# Editing a nanobody against a RelE/ParE family toxin

The target is a RelE/ParE family toxin from a type II toxin-antitoxin system of an Anaerolineae bacterium. The binding site spans several strands, along with neighbouring loops and helical segments. The binder is a 122-residue nanobody.

Target sequence: MAGYKVVLSKRASKGLARLSPAARRTAEQVIETYLTTTPLTPIPGKTKRLRGKLAYLMQYDLSYGDRLWYWVDQAEHKVYIEYIGPHP

Starting nanobody: QVQLAESGGGLVQAGGSLRLSCAASGRTSSIRIMGWFRQAPGKERDFVAGIFVSDGETYYADSVKGRFTITRDNYKNTLYLQMDSLKPEDTAVYYCKGLLPRPYDPTGRNVWGQGTLVTVSS

Computed backbone of the complex, before any changes:
Amino acid sequence: MAGYKVVLSKRASKGLARLSPAARRTAEQVIETYLTTTPLTPIPGKTKRLRGKLAYLMQYDLSYGDRLWYWVDQAEHKVYIEYIGPHP
Amino acid sequence: QVQLAESGGGLVQAGGSLRLSCAASGRTSSIRIMGWFRQAPGKERDFVAGIFVSDGETYYADSVKGRFTITRDNYKNTLYLQMDSLKPEDTAVYYCKGLLPRPYDPTGRNVWGQGTLVTVSS
Repeated sequence: MAGYKVVLSKRASKGLARLSPAARRTAEQVIETYLTTTPLTPIPGKTKRLRGKLAYLMQYDLSYGDRLWYWVDQAEHKVYIEYIGPHP
Repeated sequence: QVQLAESGGGLVQAGGSLRLSCAASGRTSSIRIMGWFRQAPGKERDFVAGIFVSDGETYYADSVKGRFTITRDNYKNTLYLQMDSLKPEDTAVYYCKGLLPRPYDPTGRNVWGQGTLVTVSS
């Protein structure tokens, strides 16, 4: 199935590089599987919408303390990642 | 409301250059991605280039990488596309797009300009 292309902001790219090796592997797997295939399908206990001024973002909980913030352009099949890392 | 207006299209010989502009007006603070798309006669609209408003990171379609450069002037709310080494296959109507994510709607909302025609003659 043709999926989504994932595009990282500069902040997200730097955040990914700063993760521990284990956490980075987890983030890369989420990018390569969930975000490229079904990014609009909520996962209970893993994904949630942020609040306030950030309510356009979804959060994926990567591991204890780390998260990934993203949003989706469904028309163009793109996922934009704005942040990866610990709670800011 | 957000309005986008493209300009700078025209007729140019292969190998030449053009710079497109896209002026954004209205409630522009909600735009998170800006980009350029193009549509050749009889074909579907294709992605060309995009830029993150948050930190300026850019990304390109493979077909234009190295030849086109997207930039944005934050103070003028204007998006640019510098097109170098133009080829006849670059002939298309070029569209500016703003992507406005919505709270509680992860798909967001697209705003499009009306387009500017670029014709590249051989």

Residues are numbered sequentially along each chain, without an antibody numbering scheme. All structures and binding outcomes here are computed, and none has been measured.

In the starting model, the nanobody's CDR2 loop lies along the target's Val7 to Arg11 and reaches Tyr80 and Glu82. CDR1 and CDR3 meet over the target's Tyr56 and Trp71, and CDR3 also pairs with the backbone of Val72. Each variant is compared with the parent, the best design up to that point.

## R32A + D55S

R32A + D55S is predicted to diminish binding sharply. In the parent, CDR1's Arg32 lies against the target's Tyr56 and Trp71 and hydrogen-bonds to Tyr56, while CDR2's Asp55 bonds to the backbone of the target's Lys10 and Arg11. Both replacements are shorter and uncharged, and the variant has no reliable placement on the target. Either edit could be responsible.

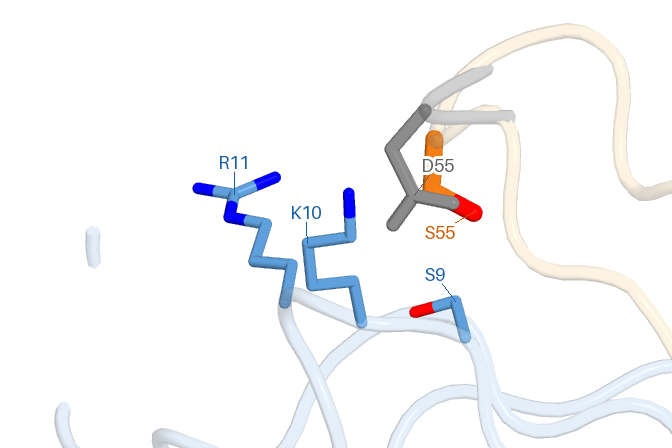
D55S laid onto the parent's pose near Ser9, Lys10 and Arg11, with the old side chain gray, the new one orange and target residues blue. The close-ups each come from a single predicted structure, whose polar contacts are dashed; the text goes by what most predictions agree on, which may be fewer bonds.

## L99I

With L99I, the modelled interface deteriorates badly. Leu99, in CDR3, nestles among the target's Trp71, Asp73 and Tyr80, but the isoleucine version yields no trustworthy complex. Isoleucine is just as greasy and branches closer to the backbone, which suggests that shape matters here.

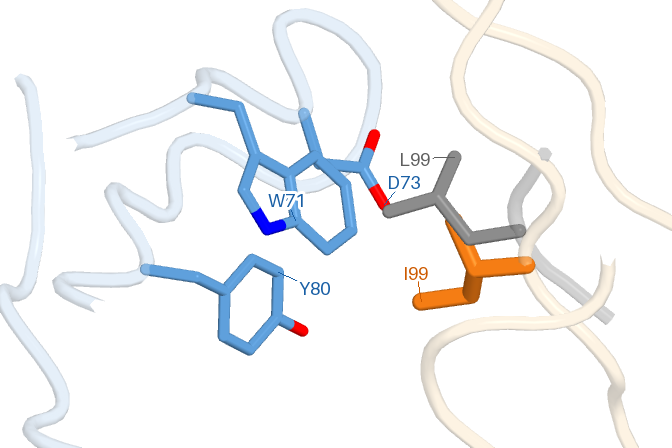
L99I beside the target's Trp71, Asp73 and Tyr80.

## R109E

R109E is expected to be a stronger binder, and it becomes the parent. Neither arginine nor glutamate at this CDR3 position keeps in contact with the target. Nearby, the binder's Asn110 gains a hydrogen bond to the target's Asp73. Meanwhile the binder's Arg32 loses its packing with Tyr56, Ile33 leaves Trp71, and Ser54 drops its bond to Glu82.

These shifts do not clearly explain the gain. Reversing the charge may suit a target that is positive overall, or it may change how the loop sits.

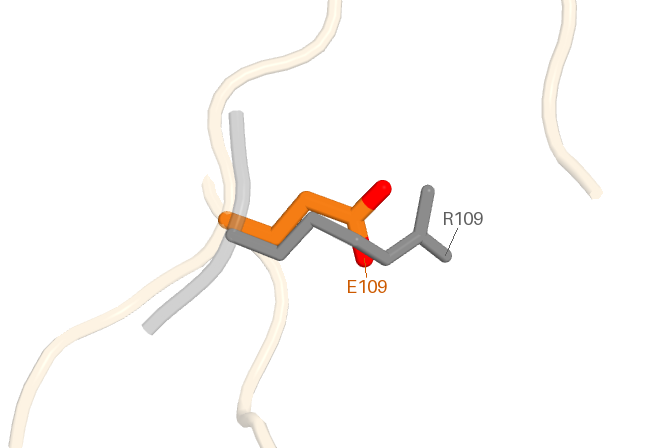
R109E, with no target residue close enough to be drawn.

## R32K + L99F

R32K + L99F is predicted to diminish binding, so the parent stays. Lys32 keeps arginine's contact with the target's Trp71 and adds Tyr56. Phe99 still meets Trp71 and Asp73, but trades Tyr80 for Val72.

Elsewhere the changes are mixed: the binder's Ile33 and Ser54 recover their lost contacts, while framework Arg45 loses its salt bridge to the target's Glu76 and Phe52 leaves Glu82. The bulkier ring at 99 may shift the fit, though its effect cannot be separated from the lysine's.

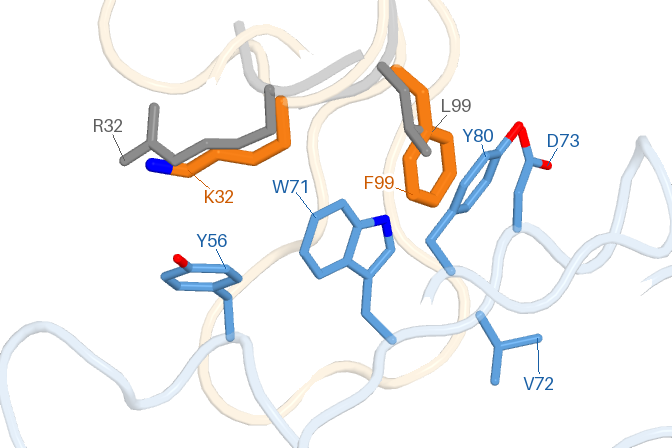
R32K + L99F among the target's Tyr56, Trp71, Val72, Asp73 and Tyr80.

## D55Y

D55Y is expected to be a far weaker binder, and it finds no convincing docking position. The parent's Asp55 accepts hydrogen bonds from the backbone of the target's Lys10 and Arg11. A compact carboxylate suits exposed backbone NH groups, especially beside basic residues, and a large neutral ring probably cannot do that job.

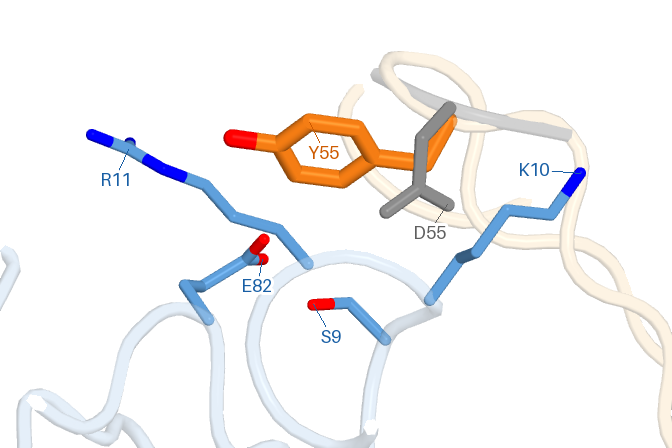
D55Y laid onto the parent's pose near the target's Ser9, Lys10, Arg11 and Glu82.

## R32I

The R32I edit makes the modelled interface much worse. In this parent, Arg32 rests against the target's Trp71; with isoleucine, the binder's placement becomes uncertain. A long, positively charged side chain can lie across an aromatic face, something a short, branched one likely does less well.

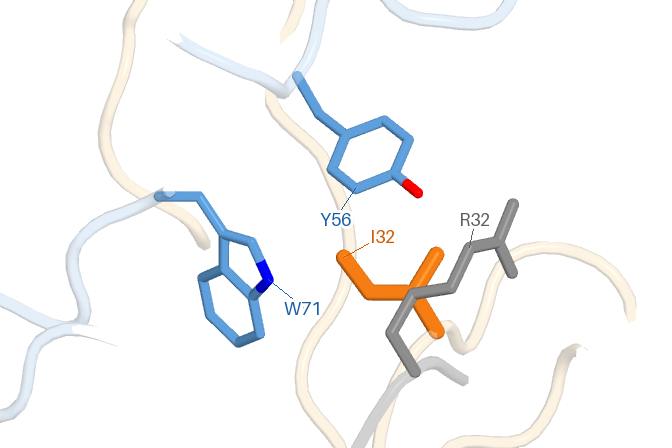
R32I next to the target's Tyr56 and Trp71.

## N110S

N110S is predicted to boost binding and is carried forward alongside R109E. Asn110, in CDR3, hydrogen-bonds to the target's Asp73, whereas serine only grazes it. The contacts therefore do not account for the improvement. A smaller residue may simply fit more easily, and the lost bond appears dispensable.

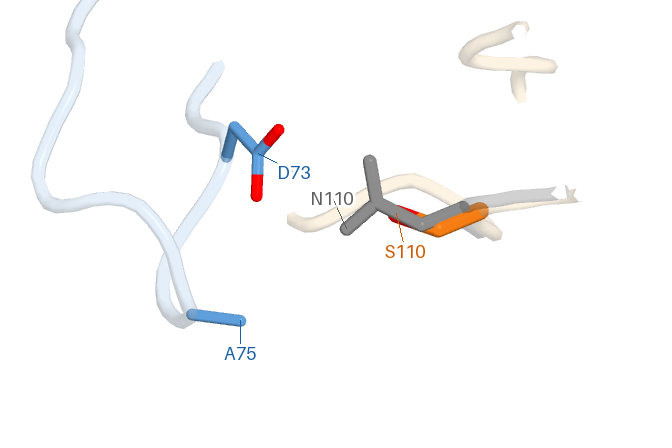
N110S near the target's Asp73 and Ala75.

## D55Q

D55Q is expected to weaken binding greatly. Gln55 still touches the target's Lys10, but loses aspartate's contact with Ser9 and its bonds to the Lys10 and Arg11 backbone. The binder's Glu57 picks up a bond to the Lys10 backbone and Tyr104 gains one to the target's Ala55, while Phe52 loses touch with Glu82. Polarity alone seems insufficient at 55, since glutamine is polar but longer and uncharged.

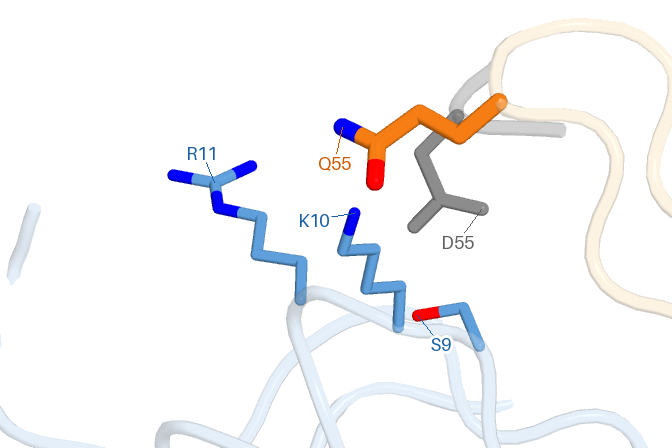
D55Q beside the target's Ser9, Lys10 and Arg11.

## Y104D + T107Y

Under Y104D + T107Y, both in CDR3, the modelled interface deteriorates severely. Asp104 keeps the backbone hydrogen bond to the target's Arg49, but gives up the ring's packing against Arg49 and Ala55. Tyr107 touches the target's Leu40, as threonine does.

The binder's Asp105 gains a backbone bond to Arg49, and Pro106 comes away from Leu40. Removing one ring or accommodating the other could be the cost.

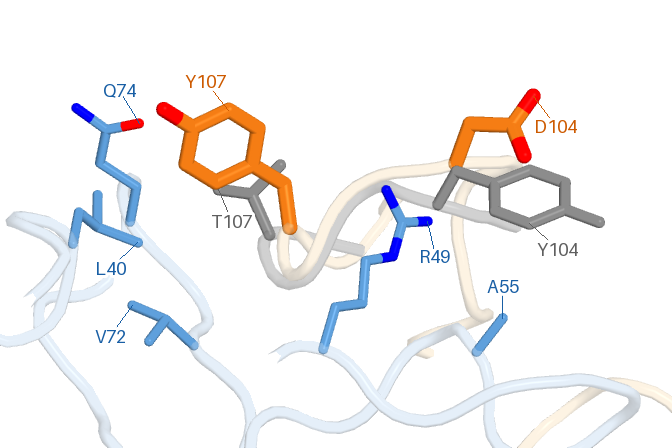
Y104D + T107Y with the target's Leu40, Arg49, Ala55, Val72 and Gln74.

## L99Q + S110W

L99Q + S110W is predicted to be a much weaker binder, and no dependable complex emerges. Glutamine puts a polar amide where leucine sits between the target's Trp71 and Tyr80. Tryptophan adds bulk where serine just brushes the target's Asp73. Either could disturb CDR3.

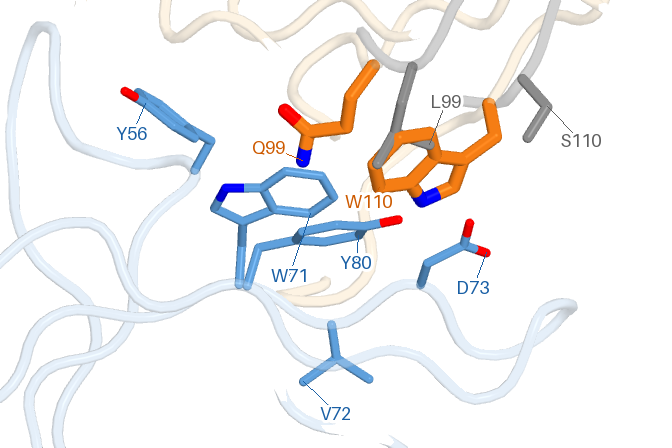
L99Q + S110W near the target's Tyr56, Trp71, Val72, Asp73 and Tyr80.

## G108F

G108F sharply diminishes predicted binding, leaving the binder's position unresolved. Gly108, in CDR3, makes only glancing contact with the target's Trp71 and Val72, but that need not mean there is room to fill. Glycine may allow a close approach or a backbone turn that phenylalanine prevents.

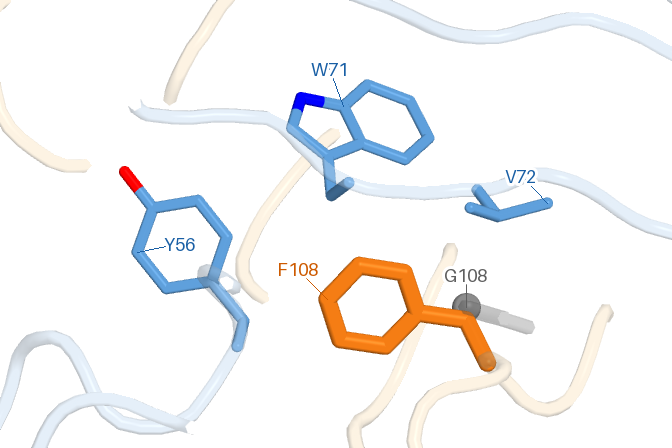
G108F by the target's Tyr56, Trp71 and Val72.

## D55P

With D55P, binding is expected to fall steeply, and the model settles on no credible arrangement. Proline's side chain cannot reproduce aspartate's hydrogen bonds to the backbone of the target's Lys10 and Arg11. Its ring may also distort the CDR2 turn.

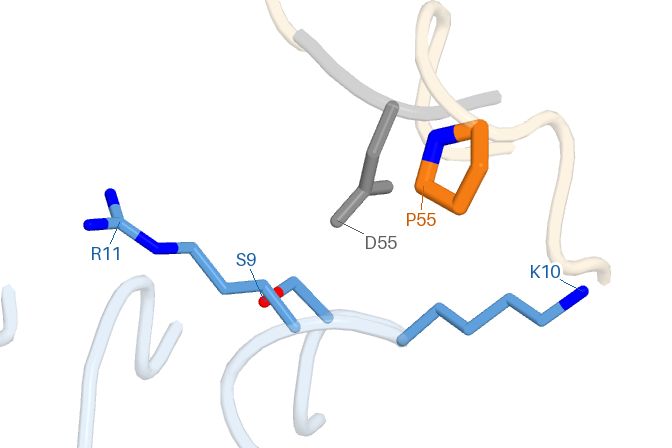
D55P alongside the target's Ser9, Lys10 and Arg11.

## I33L + D55L

I33L + D55L is predicted to bind far more weakly, again without a reliable docking position. Leu33 reshapes the CDR1 side chain that touches the target's Trp71 and Tyr80. Leu55 has roughly aspartate's outline but none of its hydrogen bonding. The single edits at 55 suggest that this loss could be enough, so the pair says little about Leu33.

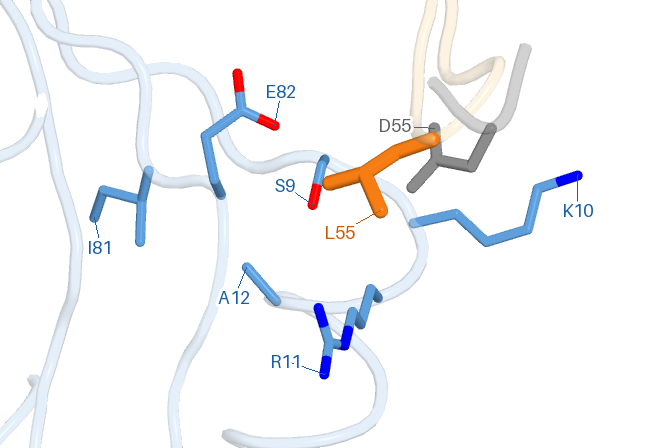
D55L laid onto the parent's pose near the target's Ser9 to Ala12, Ile81 and Glu82.

## P101A + D105S

With P101A + D105S, the modelled interface improves, and both CDR3 edits join the parent. Ala101 keeps proline's contact with the target's Tyr56 but lets go of Trp71. Ser105, like aspartate, only skims the target's Arg49, Ala55 and Tyr56.

The added contacts are elsewhere: the binder's Arg32 returns to Tyr56, and Ser54 bonds to Glu82 again. A less constrained CDR3 might let the other loops settle, but neither edit can be credited alone.

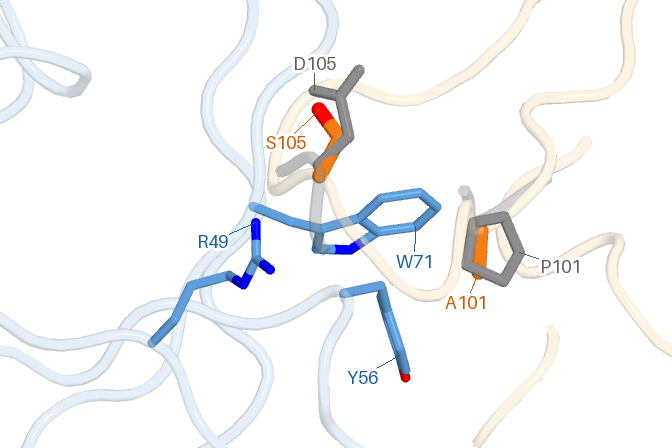
P101A + D105S near the target's Arg49, Tyr56 and Trp71.

## I33V + S110R

I33V + S110R is expected to be a much weaker binder. The shorter Val33 retains the target's Tyr80 but no longer reaches Trp71. Arg110 extends to the target's Ala75, where serine only brushes Asp73. Thinner packing over the aromatic patch and extra bulk and charge at 110 are both plausible causes.

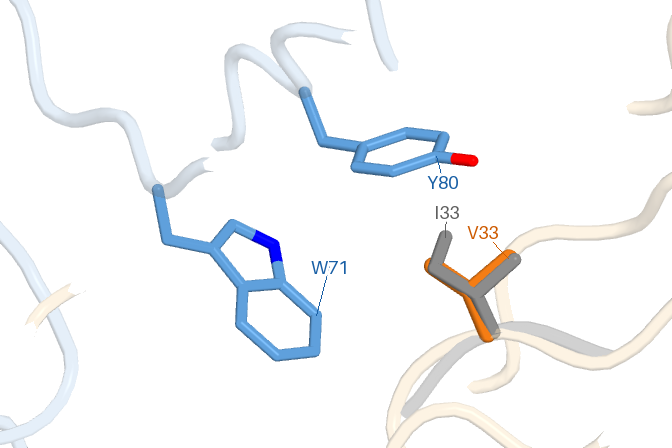
I33V beside the target's Trp71 and Tyr80.

## K97R

K97R leaves predicted binding about level, and the parent keeps its lysine. Either residue at this position in CDR3 forms a salt bridge with the target's Asp73. The binder's Phe47 and Tyr59 gain contact with the target's Lys78, to no clear benefit. Retaining the positive charge appears to be enough.

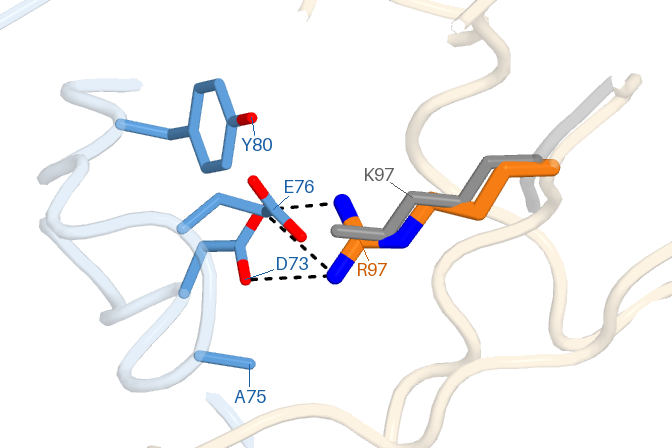
K97R with the target's Asp73, Ala75, Glu76 and Tyr80.

## Y104F + S110G

For Y104F + S110G, the modelled interface is essentially as good as the parent's, and neither edit is kept. Phe104 preserves the bond to the target's Arg49, which uses the binder's backbone. Gly110 loses serine's faint touch on Asp73, and the binder's Lys97 gains a salt bridge to Glu76. Unless the edits offset each other, neither hydroxyl seems to matter much.

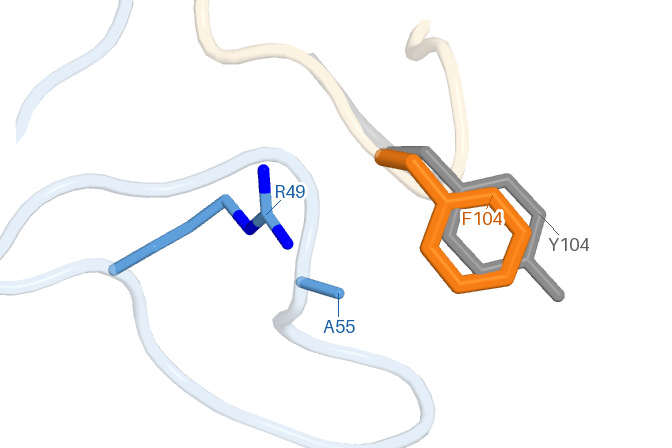
Y104F near the target's Arg49 and Ala55.

## The final design

The best design carries P101A + D105S + R109E + N110S, all in CDR3. It is predicted to bind far better than the starting nanobody, and its interface is modelled with confidence.

Final nanobody: QVQLAESGGGLVQAGGSLRLSCAASGRTSSIRIMGWFRQAPGKERDFVAGIFVSDGETYYADSVKGRFTITRDNYKNTLYLQMDSLKPEDTAVYYCKGLLARPYSPTGESVWGQGTLVTVSS

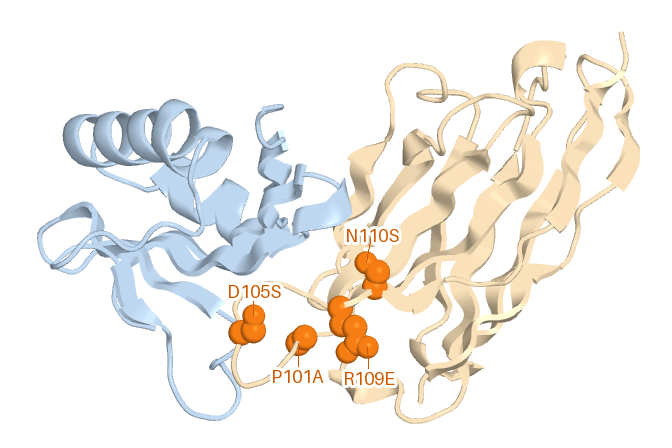
The whole final complex, with the target pale blue, the binder pale orange and side chains that differ from the start as orange spheres.

## What this target wants from a binder

The predictions favor aspartate at binder position 55, facing the backbone of the target's Lys10 and Arg11; every variant replacing it fares far worse. Around it, the binder's Phe52, Ser54, Glu57 and Tyr59 engage the target's Val7 to Lys10, Tyr80 and Glu82, though none of these is tested by an edit.

Over the target's aromatic patch of Tyr56, Trp71 and Tyr80, the models favor the binder's long, basic Arg32 and its hydrophobic Ile33 and Leu99. The evidence for Ile33 comes only from paired edits. Lysine or arginine at 97 complements the target's Asp73.

In CDR3, Pro106 and Gly108 bond to the target's Val72 through their backbones, and Thr107 touches Leu40. Paired edits suggest keeping an aromatic ring at 104. The predicted gains come at the edge of the interface, with glutamate at 109, serine at 110, and alanine at 101 together with serine at 105.

The predictions argue against bulk at 108, probably also at 110, and against β-branched replacements at 32 or 99, even one as conservative as isoleucine for leucine.